Side chain by side chain: an antibody Fv against a haloacid dehalogenase

The starting design was an antibody Fv set against the helices and loops on one face of its target, a haloacid dehalogenase from Nocardioides.

Target sequence: MVGHVLLDADGVLQRHPVGWVEAAAAYVGDDAATFFSDVTAHERDLLTGGDGFPAVLAAVLEKYGVAASADEVYRAVWLTIEPVAGTVALVHRLRGLGLGVHLATNQQTGRAAHMRAELGYDDLFDESFYSCEVGAAKPDPAFFGAALDRLAVPAPNVLFVDDSATNVTAAREVGLAAECWHLDEGLGVLTERLAAHGVLV

Starting design: VH: EVQLQQSGPELVKPGASVKMSCKASGYTFTYFYMHWNKQSHGKSLEWIGYIYPFVEFTGYNHKFKGKATLTVDKSSSTAYMDVRTLTSEDSAVYYCGRIVSKSLDYWGQGTTLTVSS VL: DVLMTQTPLSLPVSLGDQASISCRSSQTLLRSNGDNLLEWYLQKPGQSPKLLIYKASNRFSGVPDRFSGSGSGTDFTLKISRVEAEDLGVYYCFQTFQLPFTFGGGTKLEIK

Predicted structure:
């Protein structure tokens, strides 16, 4: 019986208000998509901890000839985060049913600190699992294992929701219930997927 | 720095209503729960309820349902509590605060309500 | 509702003494993950309450290490290893395990 829900952040709980690529375009114009791809390719190595992301961002900004500081660009693109009201309301409904509701996100250290301090997620969620704090990142089984150990519950009692099919497959291989969902599909789709696991909102 | 500034003391007659305020600064008001507590003179604290401003979700202690109503104005970062049908039992200091938090704990200075005939 | 019972109601001390305050809940505050959802607050005279301890034993940021919390399930203790003048006031335990959230009746720490 599902007693816990584990939610992804980006694409499920939160978004950039104008879009990540669009925000980057303010600094790199038509190169925004390539710029963002260059930065995020380097970011993957940093999702398991460490504080190297500012240096990566600074190097890519230099490559694109951006005059703005790394701190300015980081705040505008990575720290400008909008929680999605529909998903937040769903968190409250799930907790009202007596379920544990938790955050499970791949994050670099600076962004995780911002999310905790400025977006109030430590109060919204029962537990928050940031890859940079766990020391392992989705889809690594160690990420899910660490979450299960902290929650002290069997894997089948946890329903994982993420917008990445790769992450969903990895969660299932560990024994979690899992559903792939992106906020653009609408909450009606998610509600149907939750109901398939006996979670009736 | 975080500050919660509550409205001034109220002296009201039985049967009336009062609306008190709690203005927040120094943090992102909309993403954090605001709790309200009552402390009668010489007595312990009672938890009244909370509001989560972003989606205006509320939870109430059953003892205060119908008595207290929690609202917010997100544009001014202000939480409100309306207490209706006042009796002498409602005389207390009322606190807004972030009482239950993993990382933050801030309280307003309190609003003294005196209900006197 | 979860009843929170504090003892003693008043605790007279001399500065430098150790102090110990008890809180008992009418049901367990222990989650399956091992967390005890019990907090300790201090309300100094004329001030609003301030958080000292969360999850029974974790000191909140800026709280001196002379404060320690212990206990599990239904029985909890706050200890002050050496009482200072700034520690005087009323101590409250508070549970967030189950709605409605409830406070203990308070323990007044005061000079003999």
């Amino acid at each position: 019986m599902v007693g816990h829900v584990l939610l992804d952040a980006d694409g499920v709980l939160q978004r950039h208000p104008v879009g990540w690529v669009e925000a980057a375009a303010a600094y790199v114009g038509d190169d925004a998509a390539t710029f963002f791809s260059d930065v995020t390719a380097h970011e993957r190595d940093l999702l398991t901890g460490g504080d190297g992301f500012p240096a990566v961002l600074a190097a890519v900004l230099e490559k694109y000839g951006v005059a703005a500081s790394a701190d300015e660009v980081y705040r505008a693109v990575w720290l400008t985060i909008e929680p999605v009201a529909g998903t937040v309301a769903l968190v409250h409904r799930l907790r009202g049913l007596g379920l544990g509701v938790h955050l499970a996100t791949n994050q670099q250290t600076g962004r995780a600190a911002h999310m905790r301090a400025e977006l109030g997620y430590d109060d919204l969620f029962d537990e928050s699992f940031y890859s940079c704090e766990v020391g392992a990142a989705k889809p690594d089984p160690a990420f899910f294992g660490a979450a299960l150990d902290r929650l002290a519950v069997p894997a089948p009692n946890v329903l994982f929701v993420d917008d990445s099919a790769t992450n969903v497959t990895a969660a299932r291989e560990v024994g979690l219930a899992a559903e792939c969902w992106h906020l653009d599909e609408g909450l009606g789709v998610l509600t149907e997927r939750l109901a398939a696991h006996g979670v009736l909102v | 720095e975080v500050q919660l500034q509550q409205s001034g003391p109220e002296l009201v007659k039985p049967g009336a209503s009062v609306k008190m305020s709690c203005k927040a600064s120094g943090y992102t008001f909309t993403y954090f729960y605001m709790h309200w507590n009552k402390q009668s003179h010489g007595k312990s604290l009672e938890w009244i309820g909370y509001i989560y401003p972003f989606v205006e979700f509320t939870g109430y202690n059953h003892k205060f349902k119908g008595k207290a109503t929690l609202t917010v104005d997100k544009s001014s970062s202000t939480a409100y509590m309306d207490v209706r049908t006042l009796t002498s039992e409602d005389s207390a200091v009322y606190y807004c605060g972030r009482i239950v938090s993993k990382s933050l704990d801030y309280w307003g200075q309190g609003t003294t309500l005196t209900v006197s005939s | 509702d979860v009843l929170m019972t504090q003892t003693p109601l008043s605790l007279p001390v001399s500065l430098g003494d150790q102090a110990s305050i008890s809180c008992r809940s009418s049901q367990t505050l222990l989650r399956s993950n091992g967390d005890n959802l019990l907090e300790w607050y201090l309300q100094k005279p004329g001030q609003s309450p301030k958080l000292l301890i969360y999850k029974a034993s974790n000191r909140f940021s800026g709280v001196p290490d002379r404060f320690s919390g212990s206990g599990s399930g239904t029985d909890f203790t706050l200890k002050i290893s050496r009482v200072e003048a700034e520690d005087l006031g009323v101590y409250y335990c508070f549970q967030t395990f189950q709605l409605p959230f409830t406070f203990g009746g308070g323990t007044k720490l005061e000079i003999k």

All structures and outcomes here came from a prediction model, and real binding may differ. Numbering runs sequentially along each chain. Binder residues are marked heavy or light, and the others belong to the target.

In CDR-H2, heavy Tyr52, Phe54, Val55 and Phe57 covered the stretch from Pro83 to His92. In CDR-H1, heavy Tyr31 lay against Pro83 and Leu119, heavy Phe32 against Glu118 and Gly120, and heavy Tyr33 spanned His92 and Asp123. From CDR-H3, heavy Lys102 reached the backbone of Asp122 and Phe125. Light Asn33 hydrogen-bonded to Glu127. Light Asp35 formed a salt bridge with Arg150 but sat near the like-charged Glu127, as light Lys55 did near Arg150.

We began with heavy Y33S/V55T. Heavy Tyr33 had hydrogen-bonded to His92 and rested on it and Asp123, while heavy Val55 touched Ala85 and Val88. The calculation strongly disfavored the pair, and no reliable pose emerged. Losing the ring or putting a hydroxyl against a nonpolar patch could each have been responsible.

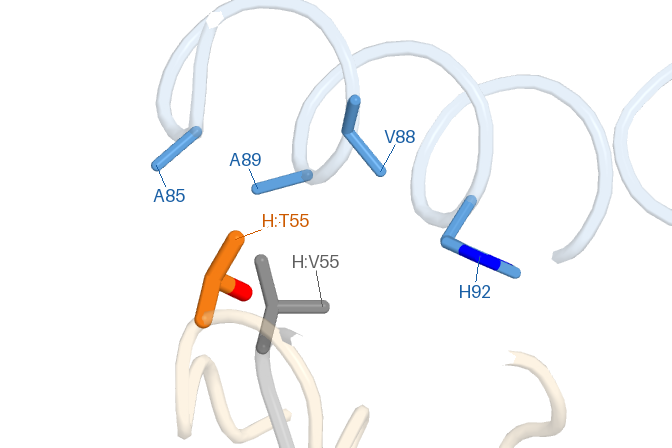
Heavy V55T beside Ala85, Val88, Ala89 and His92, with the old side chain gray, the new one orange and target residues blue. Throughout, dashed lines are the polar contacts of just the one model drawn; the text counts only contacts that most of the models share.

Heavy F57S replaced a ring that lay against His92. This variant ranked far worse than the starting design, and the model could not place it with confidence. Serine was probably too small to cover the histidine.

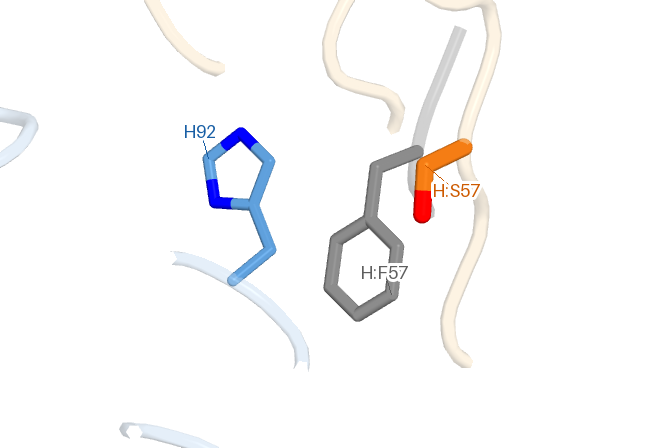
Heavy F57S with target His92.

Light S32H changed a CDR-L1 serine that only grazed Leu151 and Ala152. It was predicted to be highly deleterious and gave no dependable pose. Such faint contacts explained little, though there may have been no room for a ring.

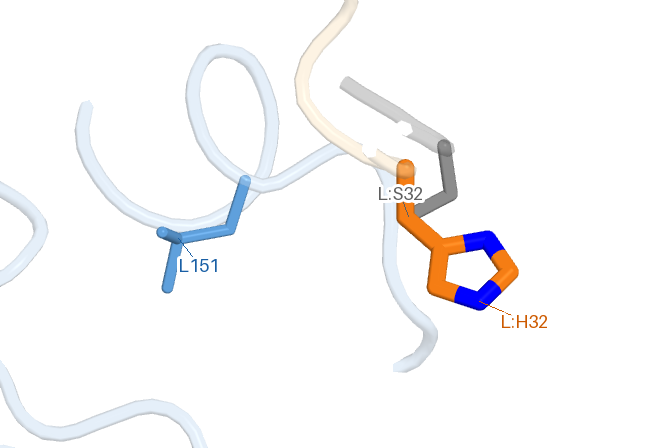
Light S32H near Leu151, with the variant superimposed on the earlier design's pose.

Heavy F54I altered the residue that spread across Pro83, Val84, Ala85 and Val88. By the model, the variant was much less likely to bind, and its placement was uncertain. Isoleucine is still hydrophobic, but it branches right beside the backbone, a shape that may have suited this loop poorly.

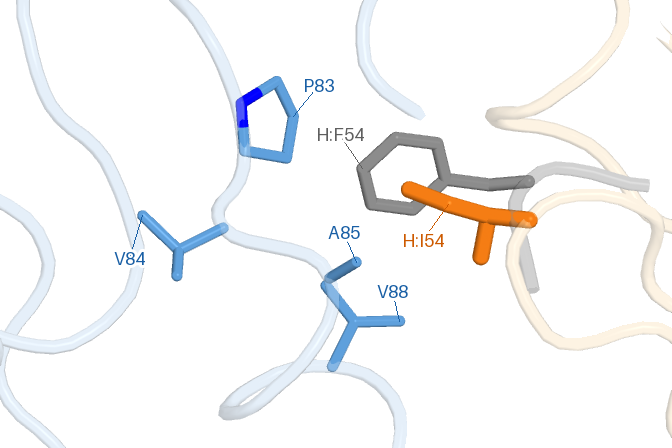
Heavy F54I with Pro83, Val84, Ala85 and Val88.

Next came heavy S101Y with light N33T. Heavy Ser101 had brushed Asp123, and light Asn33 had hydrogen-bonded to Glu127. Together the edits were predicted to impair binding, and the pose was unresolved. Tyrosine may have crowded CDR-H3, or threonine may have fallen short of the glutamate; the variant could not separate the two.

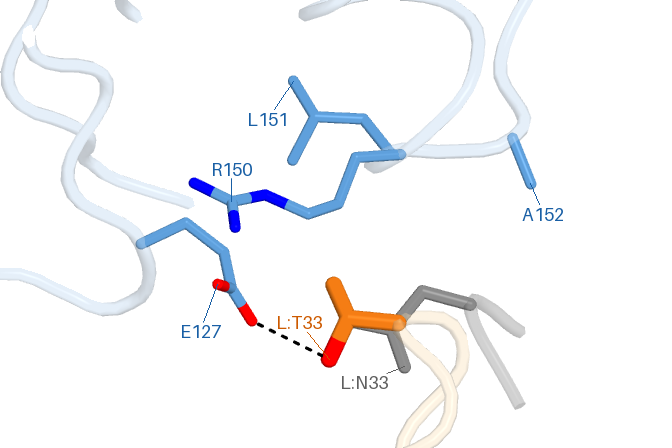
Light N33T with Glu127, Arg150, Leu151 and Ala152.

Light R31K exchanged an arginine that had no consistent contact with the target. The calculation favored it, and it became the running best. Light Lys31 just reached Asp126 and Glu127. Its slimmer charged tip may have settled more easily beside these acids, although so light a touch was thin evidence.

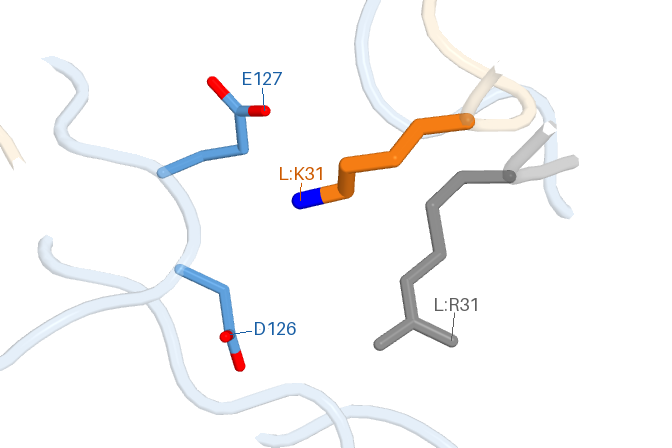
Light R31K with Asp126 and Glu127.

On that background, heavy V55W enlarged the valine resting on Ala85 and Val88. The variant ranked far below the running best, without a trustworthy pose. An indole was probably too bulky for a position so close to the helix.

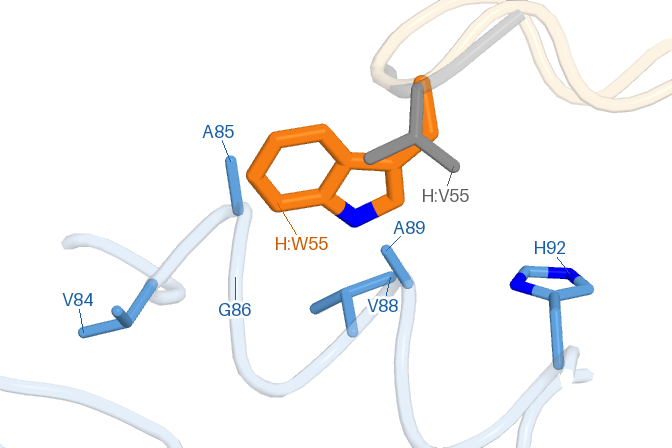
Heavy V55W near Ala85, Val88, Ala89 and His92, overlaid on the earlier design's pose.

Heavy F54L returned to the phenylalanine covering Pro83, Val84, Ala85 and Val88. This edit was predicted to be beneficial and joined light R31K in the running best. Heavy Leu54 packed only against Val88, so broader contact was not the explanation. Leucine branches one carbon farther out than isoleucine and is smaller than phenylalanine, which perhaps allowed an easier fit.

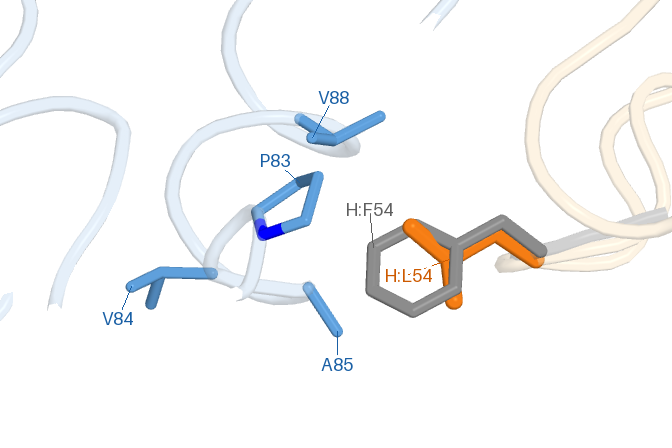
Heavy F54L with Pro83, Val84, Ala85 and Val88.

Heavy Y31R replaced the ring lying on Pro83 and Leu119. The model judged binding much less likely and found no convincing pose. Acidic residues were nearby, but a flexible, charged arginine was presumably a poor substitute for a flat ring on two nonpolar side chains.

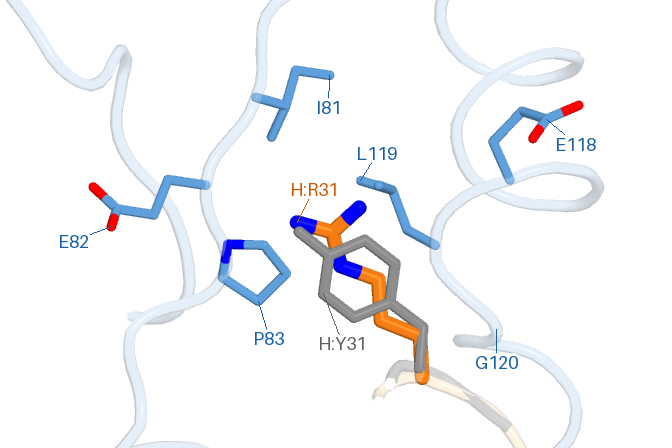
Heavy Y31R among Ile81, Glu82, Pro83, Glu118, Leu119 and Gly120.

Heavy F32M changed the neighboring ring, which sat against Glu118 and Gly120. It ranked worse than the running best. Methionine kept both contacts, heavy Ser101 gained a hydrogen bond to Asp122, and light Asp35 was no longer close to Glu127. None of that explained the decline, though a rigid ring may have fitted the surface at the glycine better.

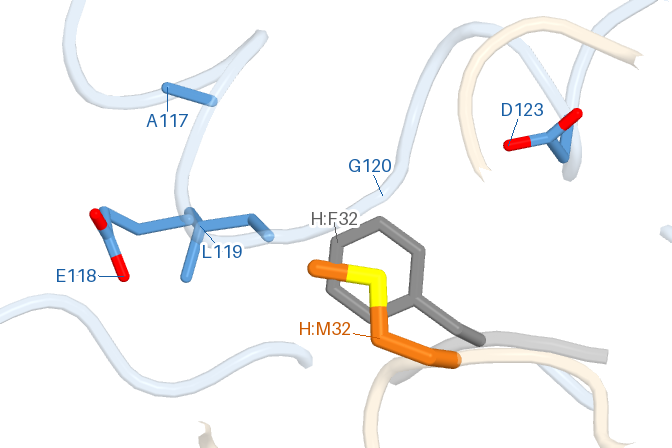
Heavy F32M with Ala117, Glu118, Leu119, Gly120 and Asp123.

Heavy K102N shortened a lysine that hydrogen-bonded to the backbone of Asp122 and Phe125, near the like-charged Arg95, while its own backbone bonded to Asp123. The edit was predicted to impair binding severely, and no firm pose was found. Asparagine removed the possible repulsion, but it probably lacked the reach and charge to engage the backbone carbonyls at this helix end.

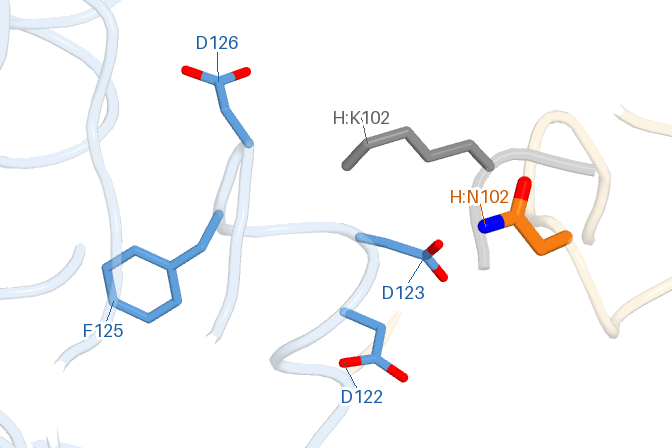
Heavy K102N with Asp122, Asp123, Phe125 and Asp126, shown on the earlier design's pose.

Heavy L54Y put a ring in place of the leucine touching Val88. It was heavily disfavored by the calculation. Yet heavy Tyr54 packed against Pro83, Ala85 and Val88 and hydrogen-bonded to the backbone of Pro83. These added contacts did not account for the result; accommodating the ring and its hydroxyl may have cost more than they returned.

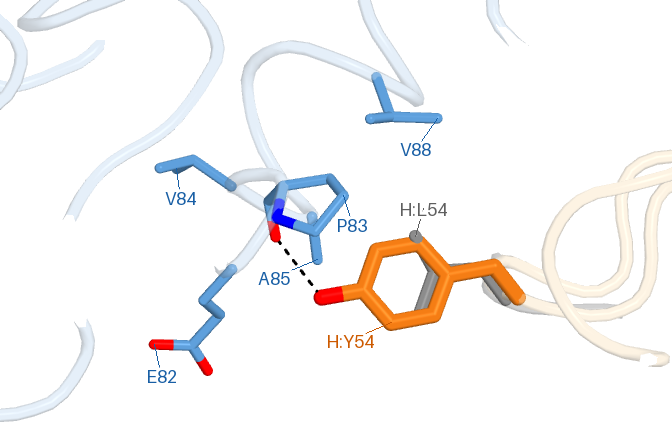
Heavy L54Y with Glu82, Pro83, Val84, Ala85 and Val88.

Heavy F57L was then combined with light S32Y. Heavy Phe57 had rested on His92, and light Ser32 had only skimmed Leu151. The combination ranked far worse and could not be placed reliably. Either edit might have done it, since each echoed an earlier change: removing the ring beside His92, or adding one at light position 32.

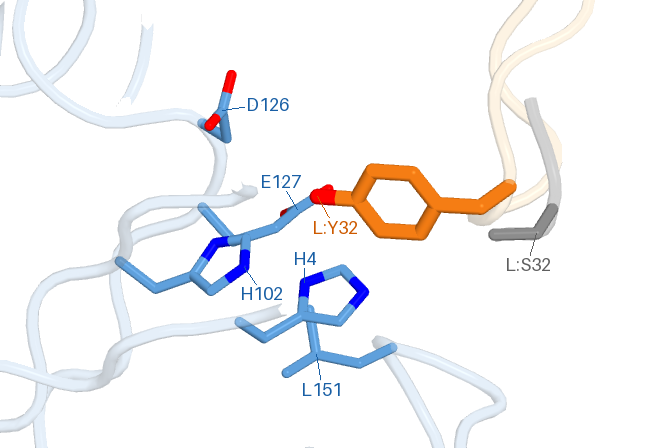
Light S32Y with target His4, His102, Asp126, Glu127 and Leu151.

Heavy K102Y revisited the lysine bonded to the backbone of Asp122 and Phe125. The prediction was strongly deleterious, with no settled pose. Tyrosine offered length and a hydrogen-bond donor but, like asparagine, no positive charge. That suggested the site wanted an ammonium group on a flexible arm.

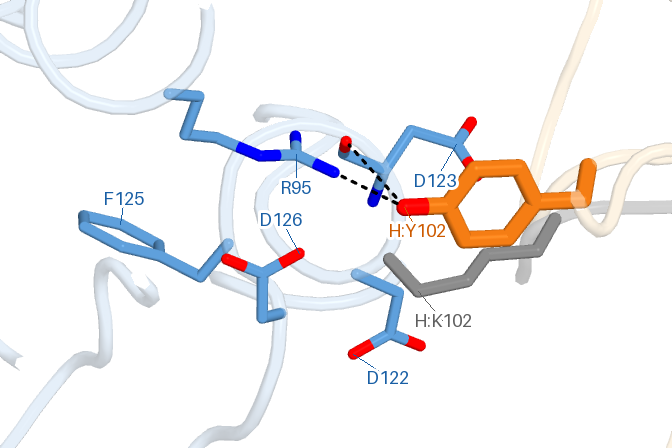
Heavy K102Y with Arg95, Asp122, Asp123, Phe125 and Asp126.

Heavy I99L rearranged a CDR-H3 side chain that made only glancing contact with Asp123. It was predicted to improve binding and was carried into the running best. Heavy Leu99 now packed against Asp123, and light Asp35 lost its close approach to Glu127. Moving the branch outward probably brought the side chain more snugly against the target.

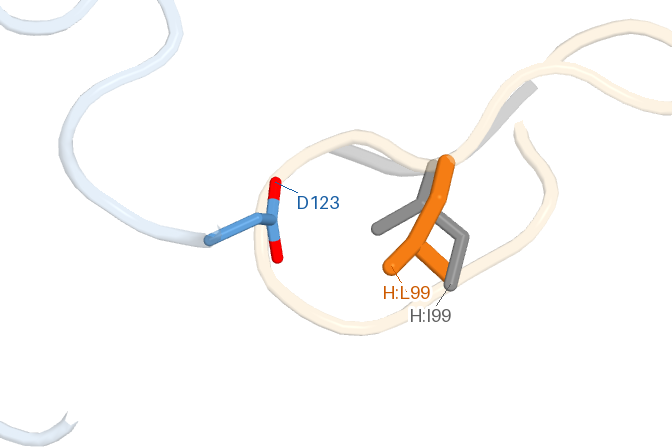
Heavy I99L with Asp123.

Heavy F57H/D105L changed the ring on His92 along with a CDR-H3 aspartate that had no regular target contact. This variant was more likely to bind, by the model, and both edits entered the running best. Heavy His57 still lay against His92, and heavy Leu105 stayed clear of the target. Heavy Lys102 regained its bonds to the Asp122 and Phe125 backbone and drew away from Arg95. Meanwhile, light Lys31 lost a backbone bond at Asp126, light Asn33 stopped packing on Glu127, and light Asp35 came near Glu127 again. Keeping a flat ring while shedding a negative charge facing an acidic target may have helped, but neither edit could be credited alone.

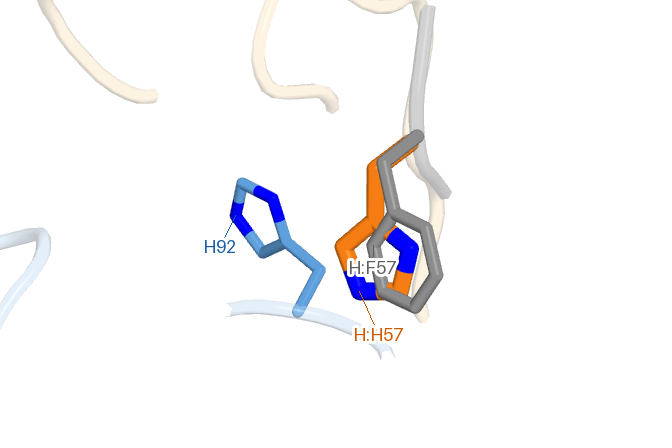
Heavy F57H with His92.

Heavy Y33H replaced the tyrosine that hydrogen-bonded to His92 and packed against it and Asp123. The variant fell far below the running best in the ranking. Heavy His33 kept the hydrogen bond and the Asp123 contact but no longer packed on His92. New hydrogen bonds from heavy Ser101 to Asp122 and from light Ser32 to the Leu151 backbone did not compensate. The larger ring's coverage of His92 seems to have mattered.

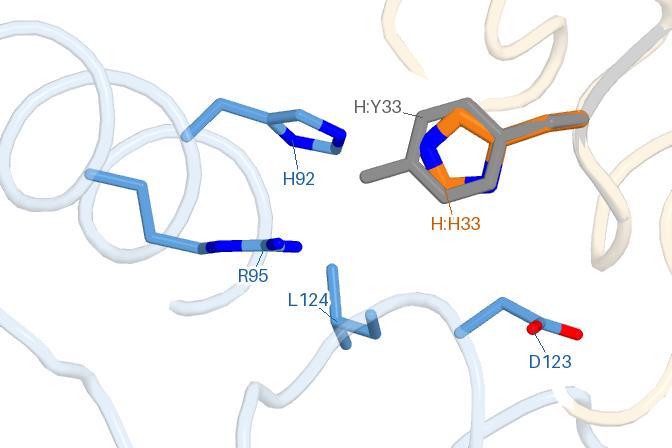
Heavy Y33H with His92, Arg95, Asp123 and Leu124.

The best design overall therefore carried heavy F54L/F57H/I99L/D105L and light R31K. It ranked far better than the start, and its interface was predicted with confidence.

Final design: VH: EVQLQQSGPELVKPGASVKMSCKASGYTFTYFYMHWNKQSHGKSLEWIGYIYPLVEHTGYNHKFKGKATLTVDKSSSTAYMDVRTLTSEDSAVYYCGRLVSKSLLYWGQGTTLTVSS VL: DVLMTQTPLSLPVSLGDQASISCRSSQTLLKSNGDNLLEWYLQKPGQSPKLLIYKASNRFSGVPDRFSGSGSGTDFTLKISRVEAEDLGVYYCFQTFQLPFTFGGGTKLEIK

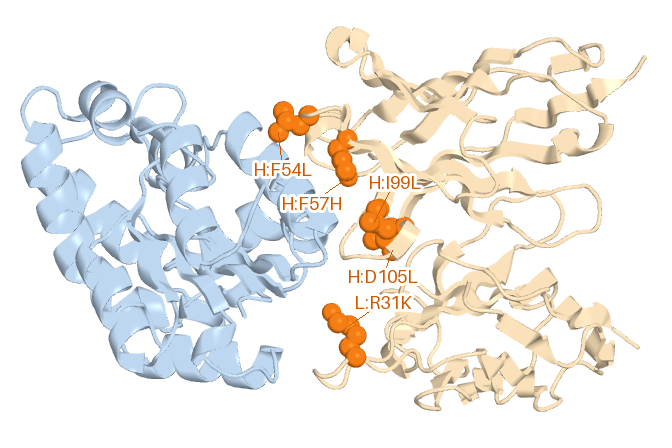
The whole final complex, with the target pale blue, the binder pale orange and side chains that differ from the start as orange spheres.

So what did this target want? The predictions favored rings around His92: tyrosine at heavy 33, the untested heavy Tyr52, and a ring at heavy 57, where histidine was accepted alongside heavy Leu105. They favored keeping heavy Tyr31 on Pro83 and Leu119, and heavy Phe32 on Glu118 and Gly120. Against the helix at Ala85 and Val88, they preferred modest aliphatic side chains, leucine at heavy 54 and valine at heavy 55. Near Asp123, they favored leucine at heavy 99 and the lysine at heavy 102 that reached the target's backbone. On the light chain, lysine was preferred at 31, while light Asn33 and Asp35 held the contacts with Glu127 and Arg150.

The calculations argued against shrinking the CDR-H1 rings or trading them for flexible chains, against isoleucine or tyrosine at heavy 54, tryptophan at heavy 55, serine at heavy 57 and rings at light 32, and against neutral replacements for heavy Lys102. The changes they favored mostly kept a side chain's character and adjusted its shape, and extra contacts alone did not ensure better predicted binding.